The target is the tRNA threonylcarbamoyladenosine biosynthesis protein TsaE from Fibrobacterota.

Target sequence: MVTITHSVEETRELGARFASEVKPGDVYALEGDLGAGKTEFVRGFSEALGADAPVKSPSFSIINIYSTSKFPVYHFDFYRLNDPSELSEIGFYEYLSSDGVCLIEWGTMFPDVLPENTRVIRFEDEGGDKRRIEYPQ

Starting nanobody, numbered sequentially along its chain: QVQLQESGGGLVQAGGSLRLSCAASGSDVSDDTLGWYRQAPGKEREFVAAIASSLVTAYADSVKGRFTISRDNAKNTVYLQMNSLKPEDTAVYYCAVTRADYILTVYWGQGTQVTVSS

The predicted pose of the binder on its target:
């Protein structure tokens, strides 16, 4: 499916719709360039579940964890990751095998660390506030 | 289907250089993430370098500053320039294409041997 969003708010609304459909244990790779809307999507997603903290890109910790009323949200950003061997030090594989939902920005940079058949959401900047978001049905 | 063929491996003295190439065929890879991995005898396959379609790069700590990944989309090819080679770099080097449609798919090459003698 493809959705065109025309504002940050519309991108967050799409994230919120995803939050109603995902299942505990789901893993999504979020692919797209800087500023393509990945973090805004995660914000809409997590806020719709009542996340206990402000959503932002986890630029230093590689991971942010949001407690919610349904399941925890594990928000990863691999953009600043130098060596994927660092992931075991932060417990990444334990989070992948848990009952939370993993949303991984830049996850396709290190595909060997992701589960087989990881689902992808693609984000493309189309200028201004317009974003093209492609996702599985 | 994507088919991958690595070339440019061989025997080299420590401190030397090699350039690996990986030509993709069967489909265009311009929108894919391209990467290099290596496997030494008795060890697990390890990440070496990756380059996104946006040209964002990542390198393993052990090769940073010595190795450079690049891509030529017109030739459907990814490269690895390996400088200041060490005996620890001895391994079979594999290229990988990561296709991120709705499901993430990784295509692997057959590998090319790199041997660095002291």
């Amino acid at each position: 499916m493809v959705t065109i969003t025309h504002s940050v708010e519309e991108t967050r609304e799409l994230g919120a719709r995803f939050a109603s459909e995902v299942k505990p244990g789901d893993v999504y790779a979020l692919e797209g360039d800087l500023g393509a809307g990945k973090t805004e999507f995660v914000r809409g997603f997590s806020e719709a579940l009542g996340a206990d903290a402000p959503v932002k890109s986890p630029s230093f910790s590689i991971i942010n964890i949001y407690s919610t009323s349904k399941f925890p949200v594990y928000h990863f950003d691999f953009y600043r990751l130098n060596d994927p061997s660092e992931l075991s030090e932060i417990g990444f594989y334990e989070y992948l095998s848990s009952d939370g939902v993993c949303l991984i920005e830049w996850g396709t940079m290190f595909p060997d660390v992701l589960p087989e058949n990881t689902r992808v959401i693609r984000f493309e900047d189309e200028g201004g506030d317009k974003r093209r978001i492609e996702y599985p049905q | 289907q994507v088919q991958l063929q690595e070339s440019g491996g061989g025997l080299v003295q420590a401190g030397g250089s090699l350039r690996l190439s990986c030509a993709a065929s069967g489909s265009d890879v311009s929108d894919d993430t391209l990467g290099w991995y290596r496997q030494a005898p008795g060890k697990e396959r390890e990440f070496v370098a990756a380059i996104a379609s946006s040209l964002v790069t990542a390198y393993a700590d052990s090769v940073k500053g010595r190795f450079t990944i690049s891509r030529d989309n017109a030739k459907n090819t990814v490269y690895l320039q390996m400088n200041s080679l060490k005996p620890e770099d001895t391994a079979v080097y594999y290229c990988a294409v990561t296709r991120a449609d709705y499901i993430l798919t990784v295509y692997w090459g057959q590998g090319t041997q790199v041997t660095v003698s002291s």

All structures and outcomes here are computed predictions, and none has been confirmed by experiment.

The first mutant changes Y to T at position 102 and L to M at position 104, both in the binder's CDR3. Y102 makes a backbone hydrogen bond with target V120 and rests against E134, Y135 and P136. Binder L104 bonds similarly with target T118 and packs against T108, P111 and T118. The pair hurts predicted binding badly, so the starting design remains the baseline. The mutant cannot be placed reliably on the target. Losing the large aromatic side chain is a plausible cause, though this mutant cannot separate the two mutations.

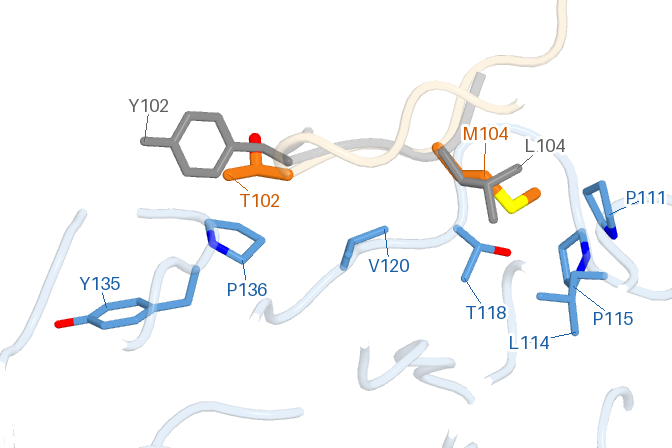
Y to T at position 102 and L to M at position 104, with old side chains gray, new ones orange, and target residues, including P111, T118, V120 and Y135, blue. The close-ups each come from a single predicted structure, whose polar contacts are dashed; the text follows the consensus of the predictions, so the two can differ.

Next come A to E at position 58 in CDR2 and T to A at position 98 in CDR3. A58 touches target F110, while T98 lies against target T108 and P111. Relative to the baseline, this is predicted to be a far poorer binder, and it is dropped. No dependable bound structure emerges. Putting a charge beside a phenylalanine could be costly, as could trimming the threonine's packing surface.

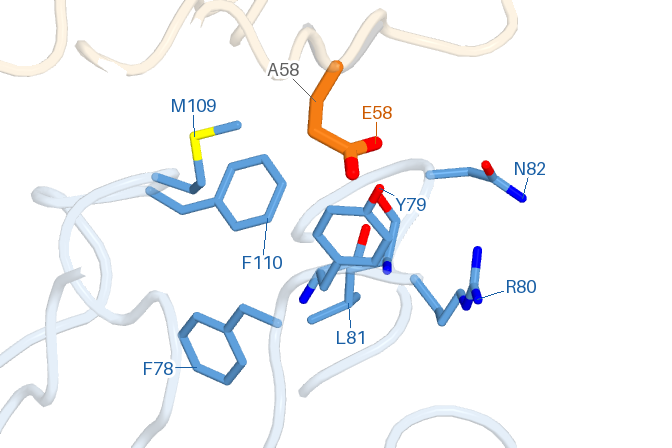
A to E at position 58, with target Y79, L81, N82, M109 and F110.

This mutant has A to V at position 52 in CDR2 and Y to L at position 102. A52 only grazes target M109, and Y102 has its backbone bond to target V120 and its packing on E134 through P136. With these mutations, the binder is expected to grip worse, and neither is kept. V52 reaches target W106 and M109, and binder A58 takes over from binder T33 in touching M109. L102 keeps all the tyrosine's partners, so the contacts do not readily explain the loss.

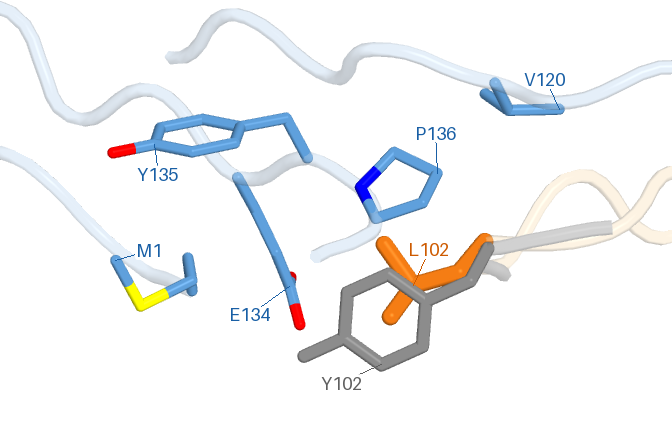
Y to L at position 102, with target V120, E134, Y135 and P136.

In CDR1, D to Y at position 31 replaces a residue that has no consistent contact with the target. The modelled grip loosens sharply, and the baseline stands. The mutant's placement is too uncertain to show why. A position outside the visible interface is evidently not always free to change.

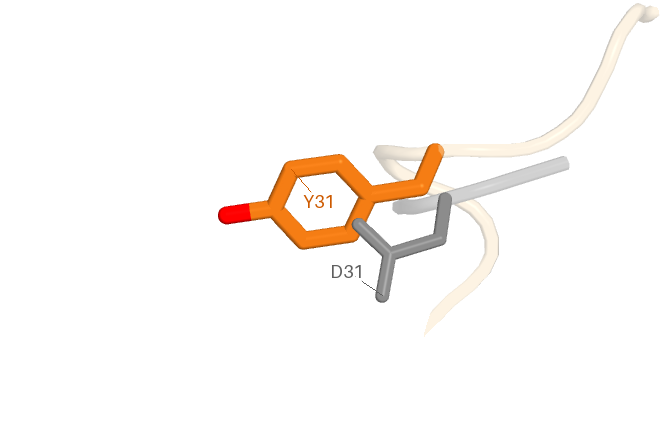
D to Y at position 31, with no target residue near enough to draw.

Y to R at position 59 alters a CDR2 residue that only brushes target loop residues N82 and D83. The mutation helps predicted binding, and this mutant becomes the baseline. R59 touches the same pair just as lightly, so no new contact accounts for the gain. Longer-range attraction to the acidic D83 is possible, but so is a benefit from simply removing the tyrosine.

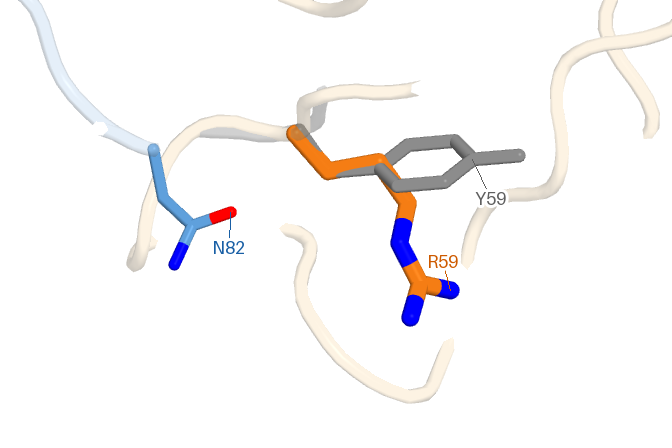
Y to R at position 59, with target N82.

Y to F at position 102 removes only the hydroxyl from the ring that lies against target E134, Y135 and P136. The result is a poorer predicted binder than the baseline, so the tyrosine stays. F102 keeps the backbone bond to target V120 and the packing on Y135 and P136, but loses E134. A salt bridge from binder D101 to target R122 also disappears. Since this is a single mutation, the hydroxyl appears to matter, perhaps by helping to seat the ring and the loop around it.

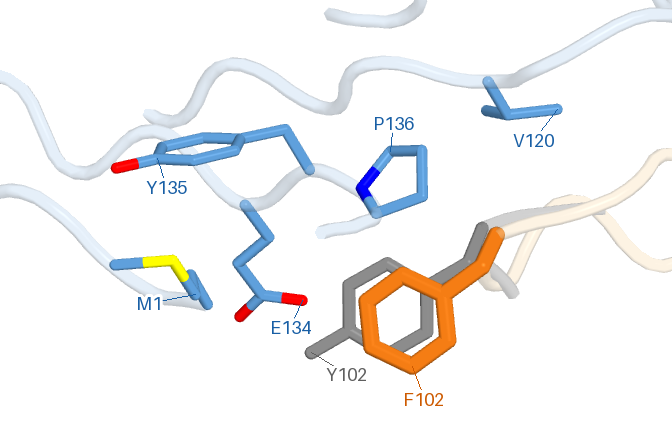
Y to F at position 102, with target V120, E134, Y135 and P136.

The next mutant combines R to N at position 59 with L to M at position 104. R59 skims target N82 and D83, while L104 packs against target T108 and P111 and bonds to the T118 backbone. With both mutations, the binder is predicted to grip better, and both enter the baseline. N59 remains peripheral. M104 keeps the leucine's contacts and adds packing on target L114 and T118, while binder A58 gains target N82. The longer, flexible methionine may fill this largely nonpolar site more fully, although its contribution is not isolated.

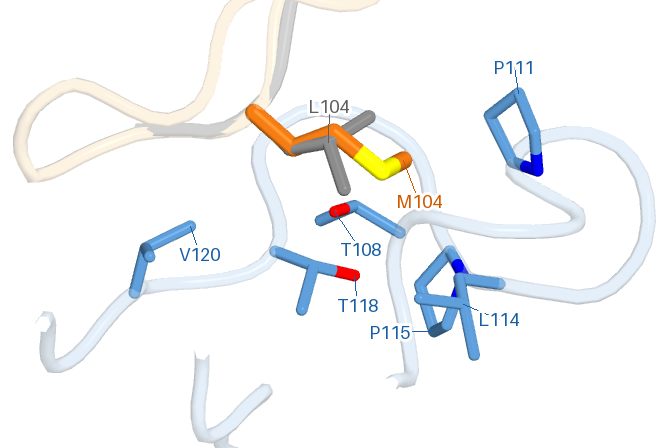
L to M at position 104, with target T108, P111, L114 and T118.

Now A to K at position 58 is paired with M to I at position 104. A58 touches target N82 and F110, and M104 sits among target T108, P111, L114 and T118. The computed grip neither tightens nor loosens appreciably, so the baseline is retained. K58 hydrogen bonds to the backbone of target Y79 and L81 and lies along M109 and F110. I104 gains target V120 but loses P111, L114 and the backbone bond to T118, and binder I103 loses target N117. Gains at one site may be cancelling losses at the other.

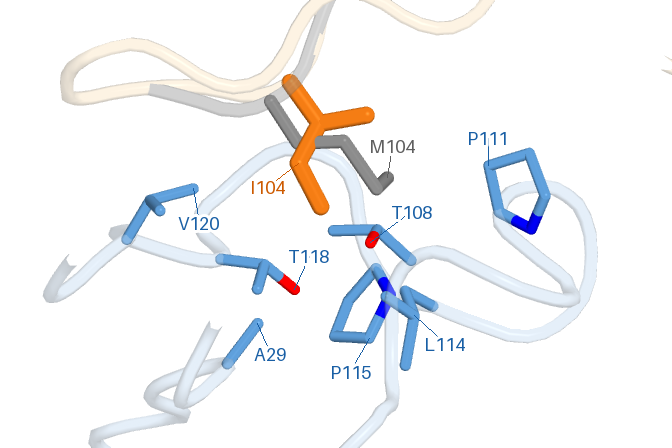
M to I at position 104, with target T108, P111, L114, T118 and V120.

Two CDR3 neighbours change together, D to L at position 101 and Y to H at position 102. In this baseline D101 scarcely reaches target R122, while Y102 holds its usual place by target V120 and E134 through P136. The combination hurts predicted binding and is set aside. L101 makes only glancing contact with target R122 and E134. H102 keeps the tyrosine's partners and even adds a hydrogen bond to target E134, so the contacts alone do not explain the decline.

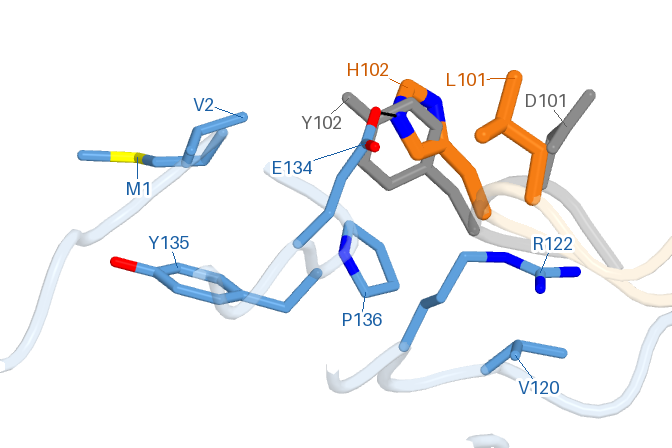
D to L at position 101 and Y to H at position 102, with target V120, R122, E134 and Y135.

Y to H at position 102 appears again, this time with N to R at position 59. N59 lightly touches target N82 and D83, and Y102 covers target E134 through P136. Compared with the baseline, the mutant is modelled as a poorer binder and is not adopted. R59 stays marginal. H102 keeps its bond to target V120 and adds one to the Y135 backbone, but no longer packs against E134. The smaller ring may fit less well, though position 59 could also contribute.

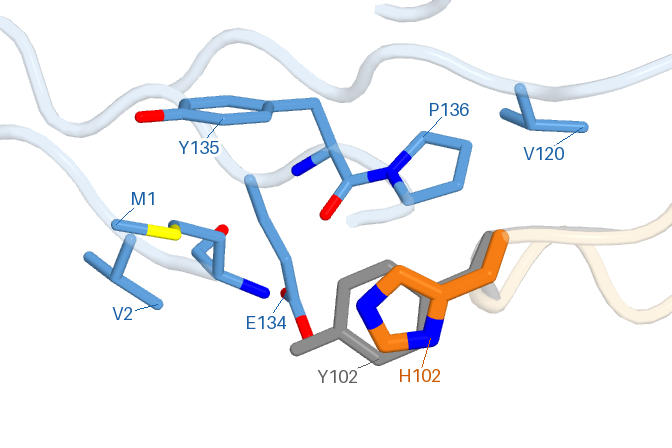
Y to H at position 102, with target V120, E134, Y135 and P136.

D to L at position 101 is now made alone, removing the aspartate that just reaches target R122. With this mutation, the binder is expected to grip about the same, and the baseline keeps D101. L101 merely brushes target R122 and E134. Because the leucine is neutral by itself, the earlier loss from L101 together with H102, on this same baseline, points to the histidine.

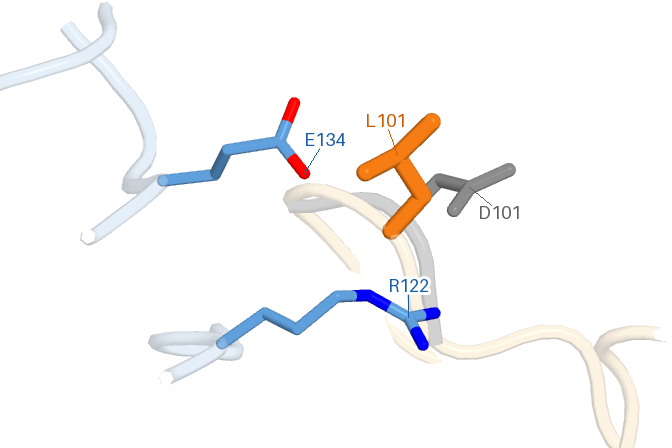
D to L at position 101, with target R122 and E134.

This mutant carries D to S at position 31 and A to G at position 100. D31 grazes target R122, while A100, in CDR3, packs against target T108 and V120 and has a backbone hydrogen bond to R122. The predicted grip tightens, making this the new baseline. S31 still hardly touches the target, and G100 keeps the hydrogen bond but gives up the packing. Elsewhere, binder S54 meets target D33, and binder D101 comes close to the like-charged target E134. Glycine may let the loop settle more comfortably, but either mutation could be responsible.

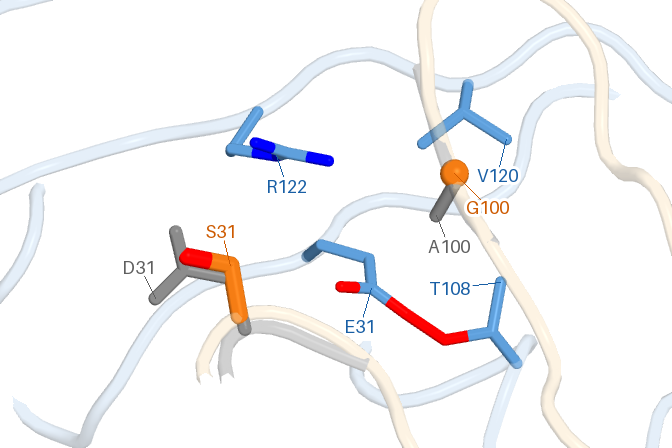
D to S at position 31 and A to G at position 100, with target E31, T108, V120 and R122.

Next are A to V at position 52 and G to D at position 100. A52 sits at the edge of contact with target W106 and M109, and G100 has its backbone bond to target R122. Predicted binding suffers greatly, and both mutations are discarded. There is no trustworthy complex to inspect. Each mutation adds bulk at a small residue, and the aspartate also brings negative charge toward target E31, so crowding and repulsion are both candidates.

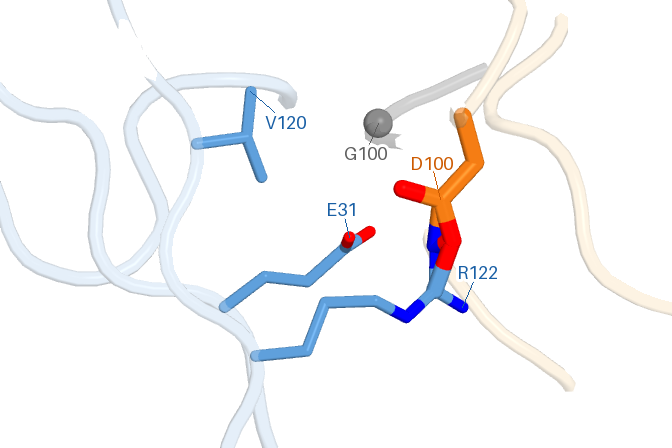
G to D at position 100, with target E31, V120 and R122.

G to D at position 100 is then combined with Y to S at position 102. The glycine bonds to target R122, and the tyrosine spans target E134 through P136. This makes a much poorer predicted binder than the baseline, which stays in place. D100 forms a salt bridge with target R122 and packs against T108 and V120, but lies near the acidic E31. S102 retains the bond to target V120 yet packs only on P136. Binder S54 and V56 also lose target D33 and W106, respectively. Repulsion and lost packing probably outweigh the salt bridge.

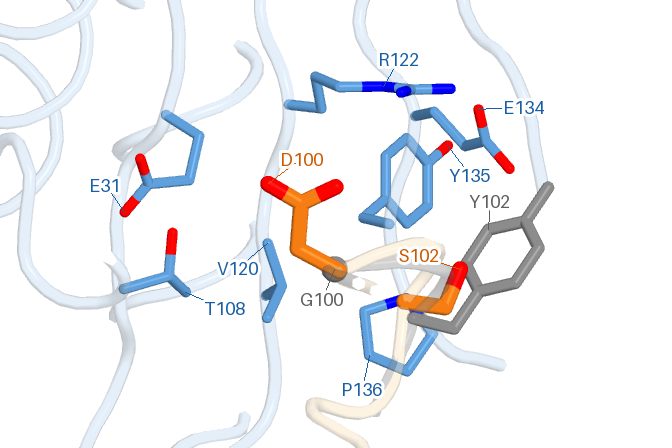
G to D at position 100 and Y to S at position 102, with target E31, R122, E134, Y135 and P136.

Another mutant joins T to A at position 98 with Y to T at position 102. T98 leans on target T108 and P111, and Y102 on target E134 through P136. With this pair, the binder grips worse in the prediction, and neither mutation is carried forward. A98 keeps only target P111, and binder S54 loses target D33. T102 has the same partners as the tyrosine, but presumably covers them less fully. Either smaller side chain could account for the loss.

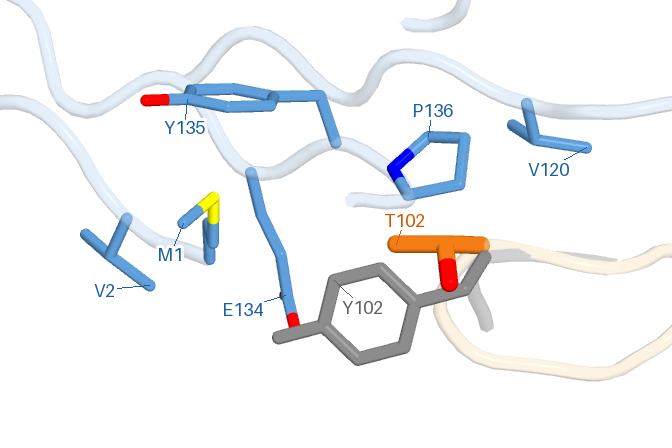
Y to T at position 102, with target V120, E134, Y135 and P136.

S to G at position 54 in CDR2 accompanies Y to H at position 102. S54 touches target D33, and Y102 rests on target E134 through P136. The modelled grip loosens markedly, leaving the baseline unchanged. G54 almost loses target D33, while H102 bonds to the backbone of target V120 and Y135 but leaves E134. Binder A50 and V56 gain contact with target M109. The drop exceeds those of the other H102 mutants, hinting that the serine is useful, although the baselines differ.

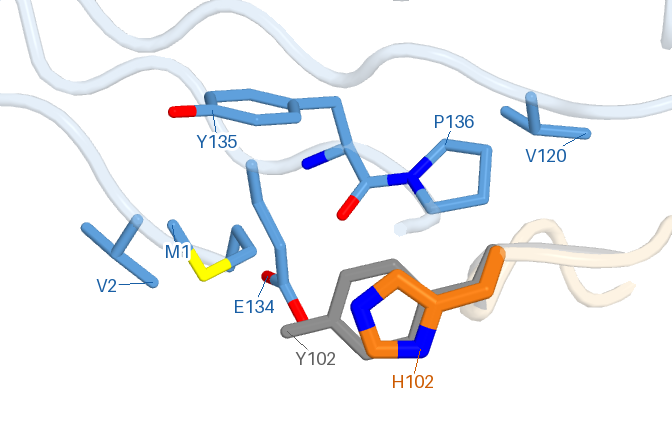
Y to H at position 102, with target M1, V120, E134, Y135 and P136.

V to H at position 56 in CDR2 comes with D to F at position 101. V56 packs against target Y79 and W106, and D101 sits near the like charge of target E134. The pair helps predicted binding and joins the baseline. H56 keeps the valine's contacts, adds target M109 and hydrogen bonds to the Y79 backbone. F101 lies against target R122, and the repulsion from E134 is gone. Both mutations look chemically helpful, but neither is tested alone.

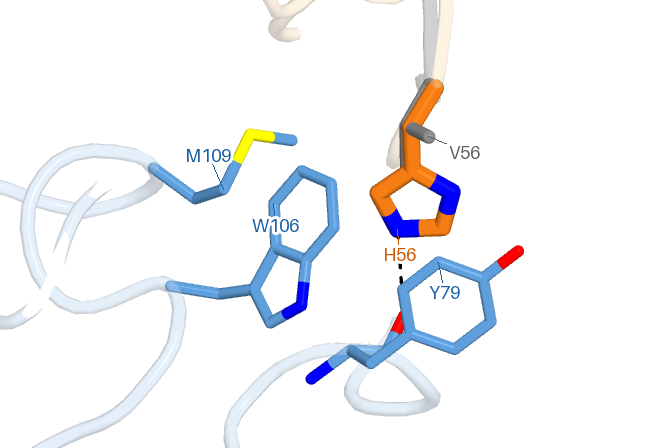
V to H at position 56, with target Y79, W106 and M109.

This mutant is the best design overall, with a confidently modelled interface and far better predicted binding than the start. It carries S31, H56, N59, G100, F101 and M104.

Final sequence: QVQLQESGGGLVQAGGSLRLSCAASGSDVSSDTLGWYRQAPGKEREFVAAIASSLHTANADSVKGRFTISRDNAKNTVYLQMNSLKPEDTAVYYCAVTRGFYIMTVYWGQGTQVTVSS

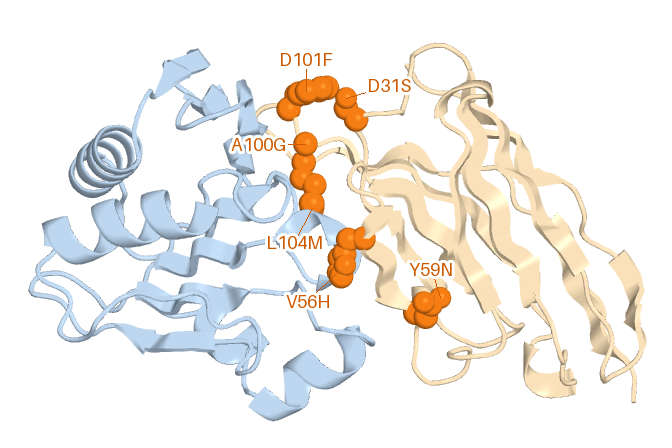
The whole final complex, with the target pale blue, the binder pale orange, and side chains that differ from the start as orange spheres.

The predictions favor a binder whose CDR3 pairs its backbone with target T118 and V120 through positions 104 and 102. Tyrosine at 102 is the clearest preference, since every mutant with F, H, L, S or T there fares worse. At 104, the favored design has a flexible, nonpolar methionine reaching target P111 and L114. It also has threonine at 98, glycine at 100 and an aromatic ring at 101 against target R122.

In CDR2, the predictions favor a design with serine at 54 and a ring at 56 that can both pack and hydrogen bond near target Y79 and W106. Binder position 59 does better with arginine than tyrosine, and holds asparagine in the best design. The framework contributes F47 against target P84 and F110, Y37 and R45 at target D112, and D61 at target D83, though none of these is varied.

The changes to avoid are replacing binder Y102 and putting tyrosine at 31. Acidic residues at 58 or 100, valine at 52, glycine at 54 and alanine at 98 also look unfavorable, with less certainty because each appears only alongside another mutation.